# Changes to an antibody Fv directed at a bacterial anti-sigma factor antagonist

The target is a bacterial anti-sigma factor antagonist: MTPLGDVSSMDTPTESITVTALPRVVDGLTAARLKKTFRNHIDGGRFLHIVDMLQVEMLDSTGLGALIAALRSVREVGGTVRLVAANPQILKILHLTALDKIFSIHASIEEARERFATTNVRHSA

Starting Fv (chains numbered sequentially, heavy as H: and light as L:, with target residues unprefixed): VH: QVQLVQSGAEVKKPGASVKVSCKASGYTATDYKIHWVRQAPGQGLEWIGKIDSSRNFTHFNQKFEDRATLTVDRSTSTVYMELSSLRSEDTAVYYCAKQEDDSLAYWGQGTTVTVSS VL: DIQMTQSPSSLSASVGDRVTITCRTSGNVFGYLAWYQQKPGKAPKLLIYNANNLADAVPSRFSGSGSGTDYTLTISSLQPEDFATYYCQHDFDLPWTFGGGTKVEIK

Computed backbone of the complex, before any changes:
């Protein structure tokens, strides 16, 4: 059994969680900034993400489309995204668009962090 | 104008490995996002996996995860797909395809891999 | 994994006919859906990306539509060179998957 002087490059990404808080209004301008933010995080080796939607009060169709594109960009490189939302109007949008079937939704950031810890304990890469 | 040229046909025995090359040419590649897709005789298209050379990232269909390897040689602009522990059901045409934005816009000509005793 | 169901699996049509091929996905792909044409012995060719965008150099008789889990490829006036097999493919989430294909035969 040859010990690896270098280990899989996955050791660093599995240890850090990135929290991105969305603003009160998510529209086309917010979406452009969000896309850049996720790209920078992915380029920096960040693959575990919490998207905090607790402050979101308005999410128009342009903002929703861009949010989906940003979330997709994390999953395209094998990352994991957990959503945090409690606003009934936002939860209804997530349900009607079926995003709640694709992404785990949690009531608090702490709950989302706990779910990453449970998953990462069983899967240390 | 991107072109993908693949290595020639291969005949292998069960248990062997095959390594197929995909050489890219063109002016536009700052990143190579190369996907591999296969097609068994008379069957549809099956996605094998992808390599994102700019992020040194690979991902595989779970079916191939423990048998497939994707690598890149940037000096020759060539991506390699290696499939090990070959079985007769791996007989197929193997395609490389380059991702542009959200689609597979450029395809290699295909490499026939035949696995038989 | 998101499964893709194409229908019909094959069809026969005459030159000039309007042909419609459908692709149903097992989960929402949010318009991240492409259509490919494949002729015997050739690699697939991209026709439509992001559900409704025509790829470069593809004739305007081809169009794509749909949203959610239901997508459609339409050939408005079938030509002899359109004899081929057509595949839908989603690129929303990993793994990417293809539909089973629709073989279009010219009468």
């Amino acid at each position: 059994m040859t010990p690896l002087g270098d280990v899989s490059s996955m050791d660093t990404p599995t240890e850090s969680i990135t929290v991105t808080a969305l603003p009160r209004v998510v529209d086309g301008l917010t979406a452009a900034r969000l896309k850049k933010t996720f790209r920078n995080h992915i380029d920096g080796g960040r693959f575990l993400h919490i998207v905090d939607m607790l402050q979101v009060e308005m999410l128009d169709s342009t903002g929703l489309g861009a949010l989906i594109a940003a979330l997709r960009s994390v999953r395209e490189v094998g990352g994991t995204v957990r959503l945090v939302a409690a606003n009934p109007q936002i939860l209804k949008i997530l349900h009607l668009t079926a995003l709640d079937k694709i992404f785990s939704i949690h009531a608090s950031i702490e709950e989302a962090r706990e779910r990453f810890a449970t998953t990462n304990v069983r899967h240390s890469a | 104008q991107v072109q993908l040229v693949q290595s020639g046909a291969e005949v292998k025995k069960p248990g062997a490995s095959v390594k197929v090359s995909c050489k890219a040419s063109g002016y536009t590649a700052t990143d190579y996002k190369i996907h591999w897709v296969r097609q068994a005789p008379g069957q549809g298209l099956e996605w094998i996996g992808k390599i994102d050379s700019s992020r040194n990232f690979t991902h595989f269909n779970q079916k191939f995860e423990d048998r497939a390897t994707l690598t890149v040689d940037r000096s020759t602009s060539t991506v390699y797909m290696e499939l090990s522990s070959l079985r007769s059901e791996d007989t197929a045409v193997y395609y490389c395809a380059k991702q542009e934005d959200d689609s597979l816009a450029y395809w290699g000509q295909g490499t026939t891999v035949t696995v038989s005793s | 994994d998101i499964q893709m169901t194409q229908s019909p699996s094959s069809l026969s049509a005459s030159v000039g006919d309007r042909v419609t091929i459908t692709c149903r996905t097992s989960g929402n792909v949010f318009g991240y859906l492409a259509w490919y044409q494949q002729k015997p012995g050739k690699a697939p060719k991209l026709l439509i990306y992001n559900a409704n965008n025509l790829a470069d150099a593809v004739p305007s008789r081809f169009s794509g539509s749909g949203s959610g889990t239901d997508y459609t490829l339409t050939i408005s006036s079938l030509q002899p060179e359109d004899f081929a097999t057509y595949y839908c493919q989603h690129d929303f989430d990993l793994p990417w998957t293809f539909g089973g294909g629709t073989k279009v035969e010219i009468k």

All structures and binding outcomes here are computed rather than measured.

## H:Arg55Asn/L:Tyr32Leu/L:Phe92Asp/L:Asp93Val

If H:Arg55Asn/L:Tyr32Leu/L:Phe92Asp/L:Asp93Val is tested, it should come out far behind the starting design, which remains the incumbent. The changes remove two salt bridges, H:Arg55 to Asp43 and L:Asp93 to Arg75, and the rings of L:Tyr32 and L:Phe92 that lie against Arg72. The mutant cannot be placed reliably, so blaming these losses is an inference.

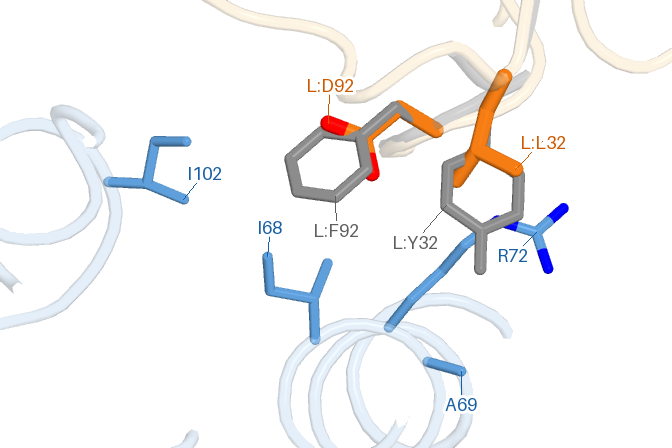
L:Phe92Asp and L:Tyr32Leu overlaid on the earlier pose near Ile68, Ala69, Arg72 and Ile102, with old side chains gray, new ones orange and target residues blue. Here and below, any dashes link polar atoms that lie close in one sampled model; the description keeps to bonds found in a majority of the models.

## H:Tyr32Phe/H:Ser54Lys

The H:Tyr32Phe/H:Ser54Lys mutant is predicted to bind better and becomes the incumbent. H:Ser54 has no lasting contact, whereas the longer, positive lysine forms a salt bridge with Asp43. H:Lys33 also gains one with Glu76. The new charge pairs plausibly explain the gain, although H:Phe32, off the interface like the tyrosine before it, may help indirectly.

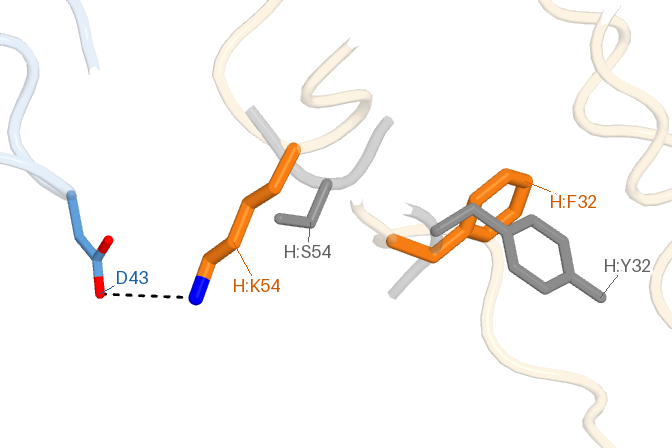
H:Ser54Lys and H:Tyr32Phe, shown with Asp43.

## H:Asp52Ile/H:Arg55Phe/H:Phe57Tyr

Scoring H:Asp52Ile/H:Arg55Phe/H:Phe57Tyr suggests better binding, and all three changes are kept. H:Ile52 rests against Val77, which the aspartate only grazes. H:Phe55 trades the arginine's contacts with Ile42, Asp43 and Val77 for Gly45 and Phe47, while H:Tyr57 stays on Val77 and Gly78. H:Lys54 switches to a hydrogen bond with the Asp43 backbone. Both salt bridges to Asp43 disappear, so nonpolar packing seems to suit this patch better.

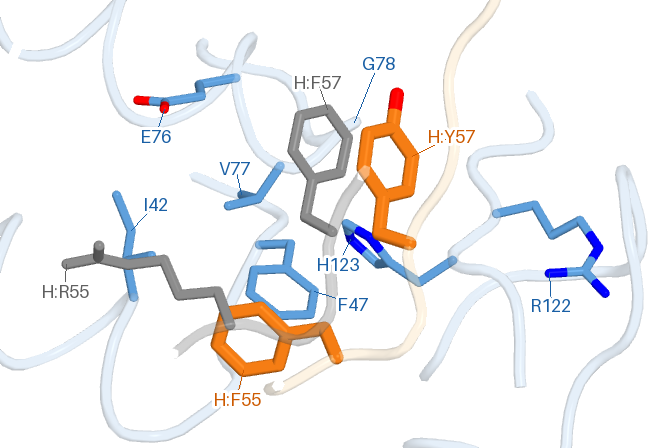
H:Phe57Tyr and H:Arg55Phe, shown with Ile42, Phe47, Val77, Gly78 and His123.

## L:Phe30His/L:Asp93Leu/L:Leu94Trp

In the model, L:Phe30His/L:Asp93Leu/L:Leu94Trp performs worse than the incumbent. L:Phe30 covers Ile68, Leu99 and Ile102, but the more polar histidine reaches only Ile68. L:Leu93 forfeits the salt bridge to Arg75. L:Trp94 adds a hydrogen bond to the Arg75 backbone and contact with Glu76, apparently too little to compensate.

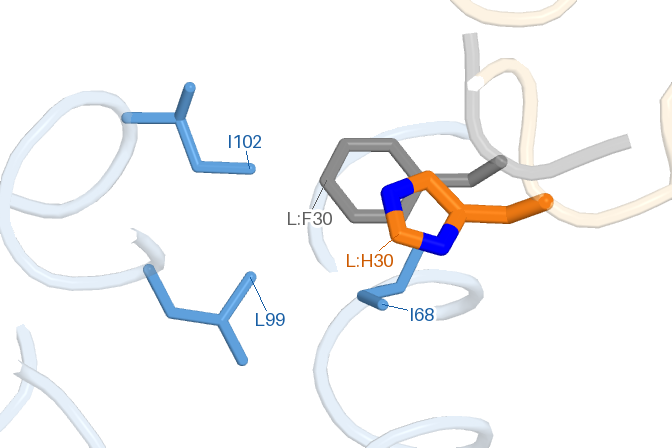
L:Phe30His, shown with Ile68, Leu99 and Ile102.

## L:Asp91Ile/L:Asp93Glu/L:Leu94Pro

According to the prediction, L:Asp91Ile/L:Asp93Glu/L:Leu94Pro binds about as well as the incumbent, and it is not adopted. L:Ile91 loses the salt bridge to Arg72 but retains the backbone hydrogen bond. L:Glu93 preserves the charge pair with Arg75, and L:Pro94 gives up only a marginal contact. The L:Asp91 charge therefore appears dispensable in this combination.

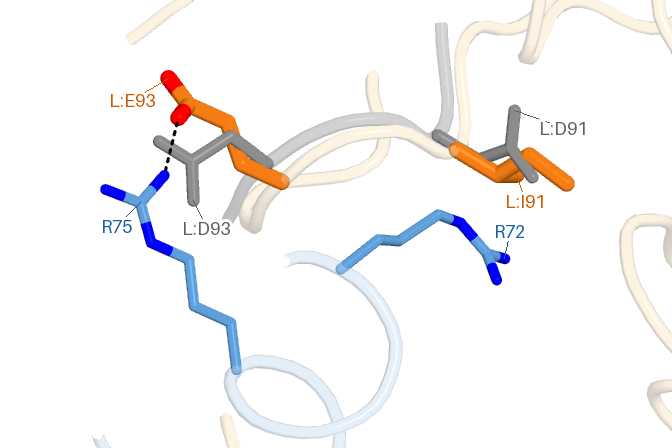
L:Asp91Ile and L:Asp93Glu, shown with Arg72 and Arg75.

## H:Ala29Ser/H:Ile34Met/H:Ser103Pro/L:Asn52Asp

Mutant H:Ala29Ser/H:Ile34Met/H:Ser103Pro/L:Asn52Asp, scored against the target, shows a predicted gain in affinity and becomes the incumbent. None of these positions makes a stable contact before or after, and H:Asp102 loses its salt bridge and packing with Arg72. The contacts do not explain the gain.

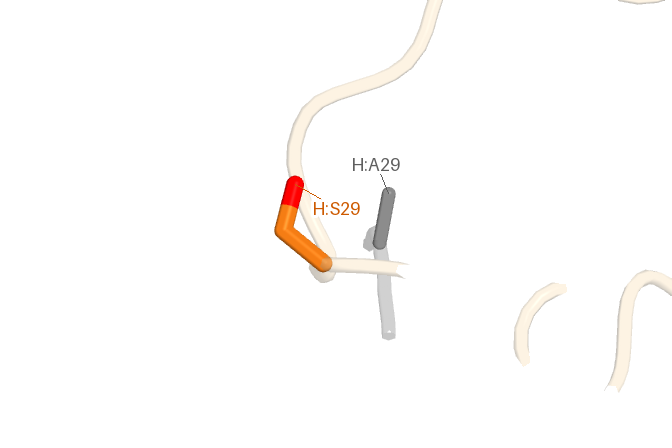
H:Ala29Ser, with no target residue near enough to draw.

## H:Lys54Ser/H:Tyr57Phe/H:Gln99Arg/L:Asp91His

If tested, H:Lys54Ser/H:Tyr57Phe/H:Gln99Arg/L:Asp91His should fall far behind the incumbent. H:Arg99 turns a hydrogen bond with Glu76 into a salt bridge, but it sits near Arg72, where repulsion is likely, and H:Lys33 loses its own bridge to Glu76. L:His91 holds Arg72 by hydrogen bonds without a charge pair. H:Ser54 releases Asp43, and H:Phe57 loses His123.

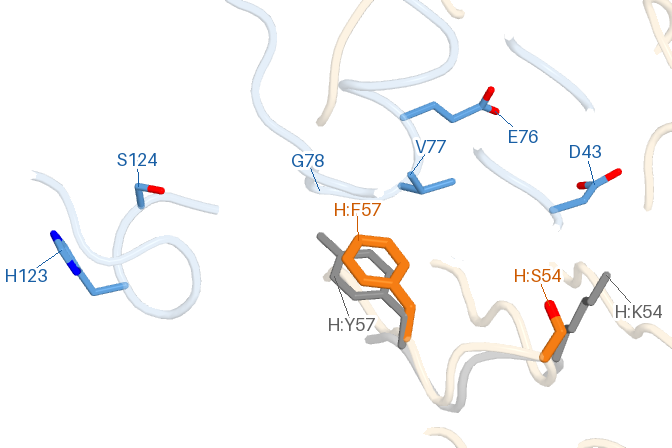
H:Tyr57Phe and H:Lys54Ser, shown with Asp43, Val77, Gly78 and His123.

## H:Lys50Arg/H:Phe55Tyr/L:Phe30Ile

The H:Lys50Arg/H:Phe55Tyr/L:Phe30Ile mutant is predicted to bind far worse, and in a different pose. H:Lys50 grips both the side chain and backbone of Glu76, whereas the arginine pairs with Asp43, close to the like-charged Arg39. H:Tyr55 moves to Gly44 and Gly45, and L:Ile30 leaves the Ile68 patch for Leu29, Ala32 and Arg33. Even chemically conservative changes can together upset the fit.

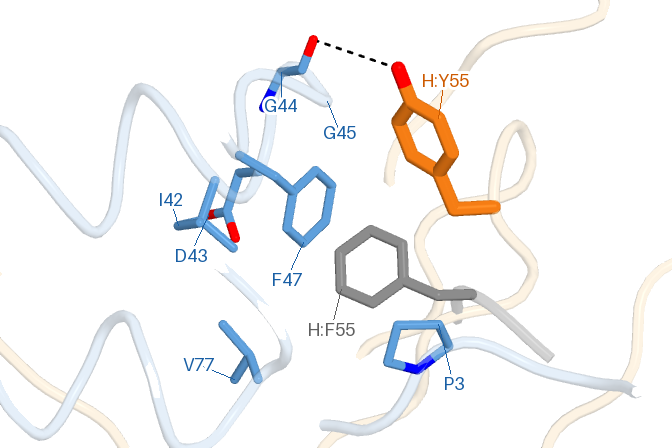
H:Phe55Tyr, shown with Asp43, Gly44, Gly45 and Phe47.

## H:Lys50Leu/H:Thr58Asn/H:Gln99Glu/L:Phe30Trp

Scoring H:Lys50Leu/H:Thr58Asn/H:Gln99Glu/L:Phe30Trp suggests much poorer binding. H:Leu50 only brushes Glu76, and H:Glu99 replaces a hydrogen bond to that residue with a nearby negative charge, probably a costly combination. The pose shifts, L:Trp30 contacts Thr97 in place of Ile102, and H:Asn58 loses faint contacts with Ser124 and Ala125.

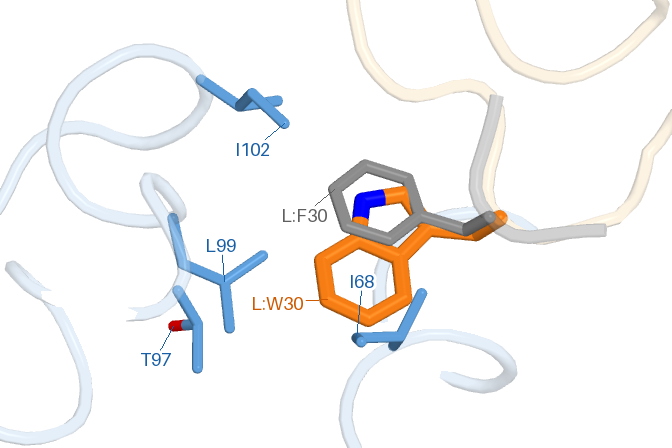
L:Phe30Trp, shown with Ile68, Thr97, Leu99 and Ile102.

## H:Tyr57His/L:Tyr32Glu

Against the target, H:Tyr57His/L:Tyr32Glu is expected to perform far worse than the incumbent. H:Tyr57 lies across Val77, Gly78 and His123, and L:Tyr32 flanks Arg72. Smaller, more polar side chains may fail to replace this packing, but no dependable pose is available to confirm it.

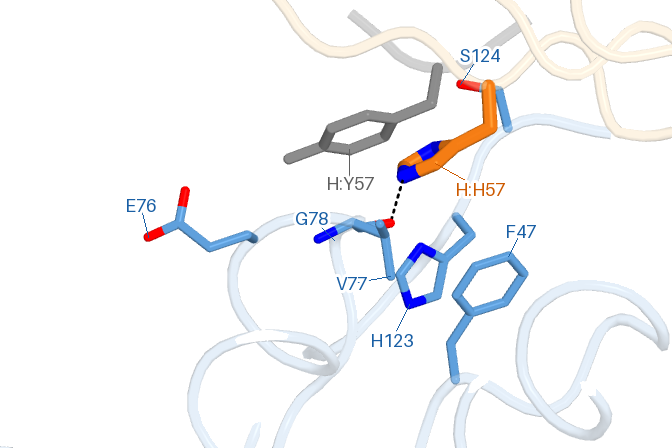
H:Tyr57His, shown with Val77, Gly78 and His123.

## H:Lys54Ser/H:Phe55Arg/H:Tyr57Phe

According to the prediction, H:Lys54Ser/H:Phe55Arg/H:Tyr57Phe binds worse than the incumbent. Restoring these starting residues keeps contact with Phe47, Val77 and Gly78. However, H:Ser54 and H:Arg55 no longer engage Asp43, and H:Phe57 misses His123. These losses seem to outweigh a regained contact between L:Phe92 and Ile102.

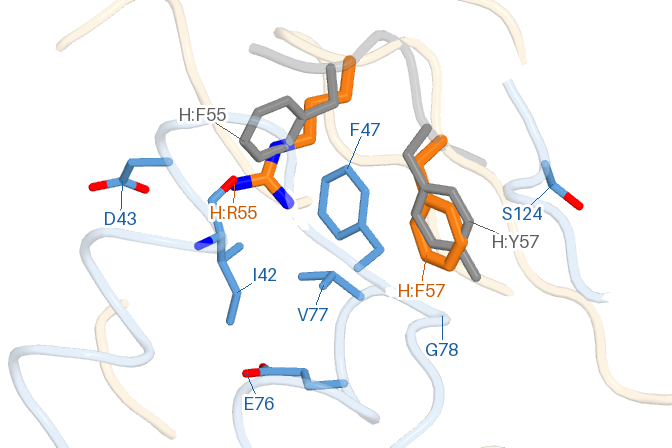
H:Tyr57Phe and H:Phe55Arg, shown with Asp43, Phe47, Val77 and Gly78.

## H:Phe32Tyr/H:Ile52Tyr/H:Lys54Ser/H:Tyr57Phe

Mutant H:Phe32Tyr/H:Ile52Tyr/H:Lys54Ser/H:Tyr57Phe shows a large computed loss in affinity. H:Tyr52 still meets Val77, and H:Tyr32 remains off the interface. H:Ser54 drops the hydrogen bond to Asp43, while H:Phe57 exchanges His123 for Glu76 and Ser124. The bulk of H:Tyr52 may be a burden, but the contacts do not account for so large an effect.

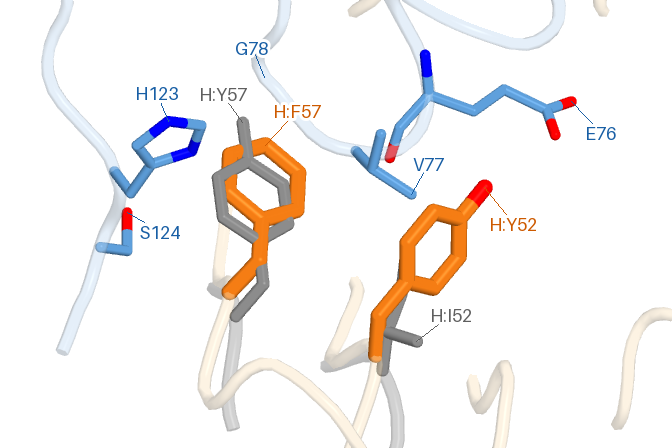
H:Tyr57Phe and H:Ile52Tyr, shown with Glu76, Val77, Gly78, His123 and Ser124.

## H:Gln99Tyr/L:Phe92Gly

If H:Gln99Tyr/L:Phe92Gly is tested, it should trail the incumbent by a wide margin. A bulky ring replaces the amide that bonds to Glu76, and glycine removes the side chain lying against Ile68. Crowding at one site and a gap at the other are plausible, though the mutant's placement is uncertain.

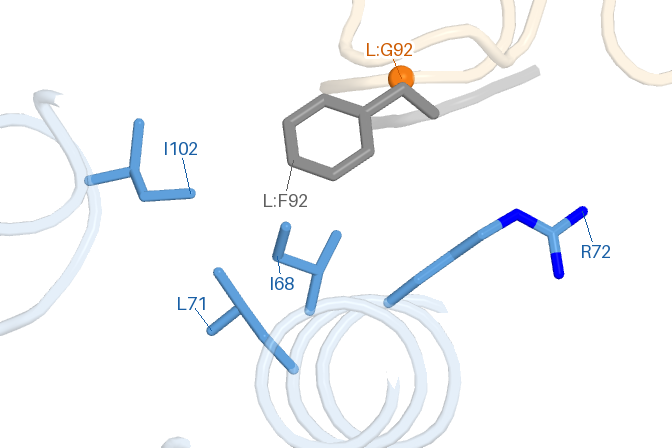
L:Phe92Gly overlaid on the earlier pose near Ile68, Leu71, Arg72 and Ile102.

## H:Lys50Gln/H:Tyr57Arg/L:Phe92Thr/L:Leu94Phe

The H:Lys50Gln/H:Tyr57Arg/L:Phe92Thr/L:Leu94Phe mutant is predicted to bind much worse. Glutamine cannot reproduce the H:Lys50 salt bridge to Glu76, a residue that L:Leu94 also contacts. The rings of H:Tyr57 on Val77 and L:Phe92 on Ile68 are removed too. The model finds no trustworthy pose, and no single change can be blamed.

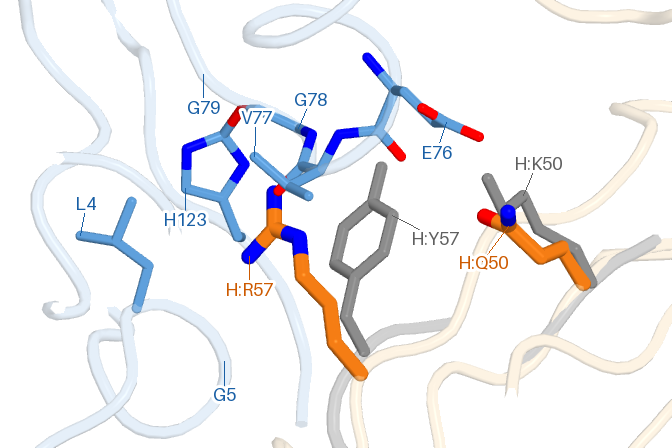
H:Tyr57Arg and H:Lys50Gln overlaid on the earlier pose near Glu76, Val77, Gly78 and His123.

## H:Phe55Arg/H:Tyr57Phe

Scoring H:Phe55Arg/H:Tyr57Phe suggests poorer binding. H:Arg55 keeps Phe47 and bonds to the Val77 backbone, but leaves Asp43. H:Phe57 loses His123, and H:Lys54, though retained, loses its hydrogen bond. Since H:Ile52 is unchanged, the H:Phe55 and H:Tyr57 pair evidently contributes in its own right, in unknown shares.

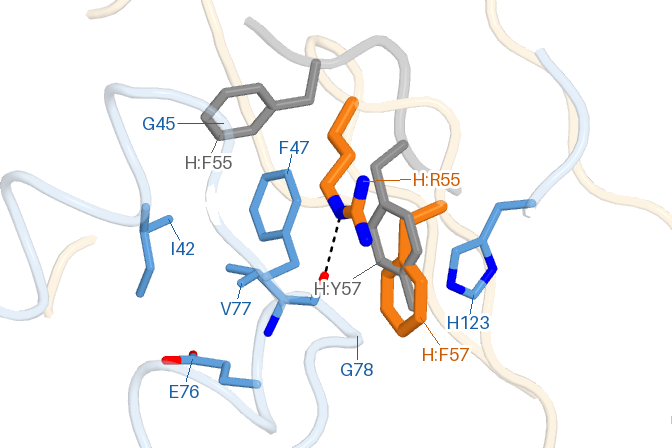
H:Tyr57Phe and H:Phe55Arg, shown with Phe47, Val77, Gly78 and His123.

## H:Thr58Glu/L:Asp91Lys

As modelled, H:Thr58Glu/L:Asp91Lys performs worse than the incumbent. H:Glu58, like the threonine, only skims Ser124. L:Lys91 keeps the backbone hydrogen bond to Arg72 but loses the salt bridge. The L:Ile91 mutant tolerates that same loss, so positive charge beside Arg72 is a likelier cause, although H:Glu58 cannot be excluded.

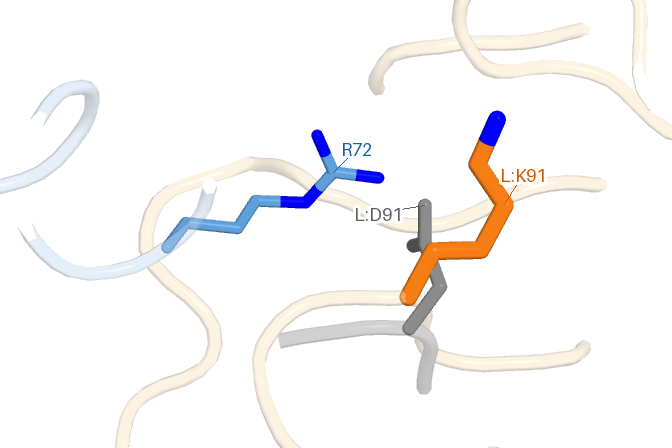
L:Asp91Lys, shown with Arg72.

## H:Lys50His/H:Phe55Met/L:Tyr32Glu

According to the prediction, H:Lys50His/H:Phe55Met/L:Tyr32Glu binds far worse than the incumbent. H:His50 retains packing and the backbone hydrogen bond with Glu76, but not the salt bridge. H:Met55 keeps Phe47 and exchanges Asp43 for Val77. L:Glu32 adds contact with Ile68 and a salt bridge to Arg72, while L:Asp91 and H:Lys54 lose their hydrogen bonds. The new charge pair apparently cannot offset these losses.

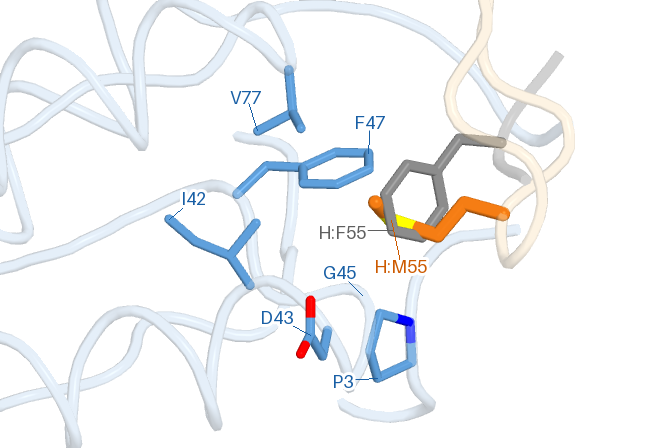
H:Phe55Met, shown with Asp43, Phe47 and Val77.

## Final design and target preferences

The best design carries H:Ala29Ser/H:Tyr32Phe/H:Ile34Met/H:Asp52Ile/H:Ser54Lys/H:Arg55Phe/H:Phe57Tyr/H:Ser103Pro/L:Asn52Asp. It is predicted to bind far better than the starting Fv, with a confidently modelled interface.

Final sequence: VH: QVQLVQSGAEVKKPGASVKVSCKASGYTSTDFKMHWVRQAPGQGLEWIGKIISKFNYTHFNQKFEDRATLTVDRSTSTVYMELSSLRSEDTAVYYCAKQEDDPLAYWGQGTTVTVSS VL: DIQMTQSPSSLSASVGDRVTITCRTSGNVFGYLAWYQQKPGKAPKLLIYNADNLADAVPSRFSGSGSGTDYTLTISSLQPEDFATYYCQHDFDLPWTFGGGTKVEIK

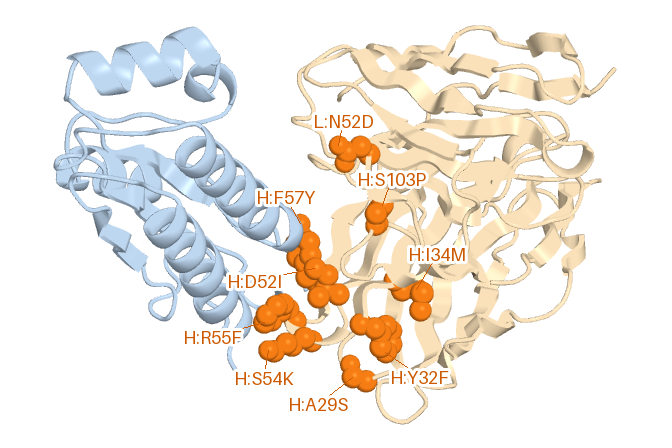
The final complex, with the target pale blue, the binder pale orange and side chains that differ from the start as orange spheres.

The predictions favor surrounding Glu76 with positive charges and hydrogen bond donors: H:Lys33, H:Lys50 and a neutral H:Gln99. Every mutant replacing either of the last two fares far worse, though always alongside other changes. Around Phe47, Val77 and Gly78, they favor aliphatic H:Ile52 and aromatic H:Phe55 and H:Tyr57, with H:Lys54 reaching the Asp43 backbone.

On the light chain, they favor L:Phe30 over Ile68, Leu99 and Ile102, L:Phe92 against Ile68, L:Tyr32 against Arg72, and an acid such as L:Asp93 facing Arg75. Salt bridges to Arg72 appear less important. The predictions argue against placing positive charge near Arg72, placing negative charge near Glu76, and replacing the interface aromatics with small or charged side chains.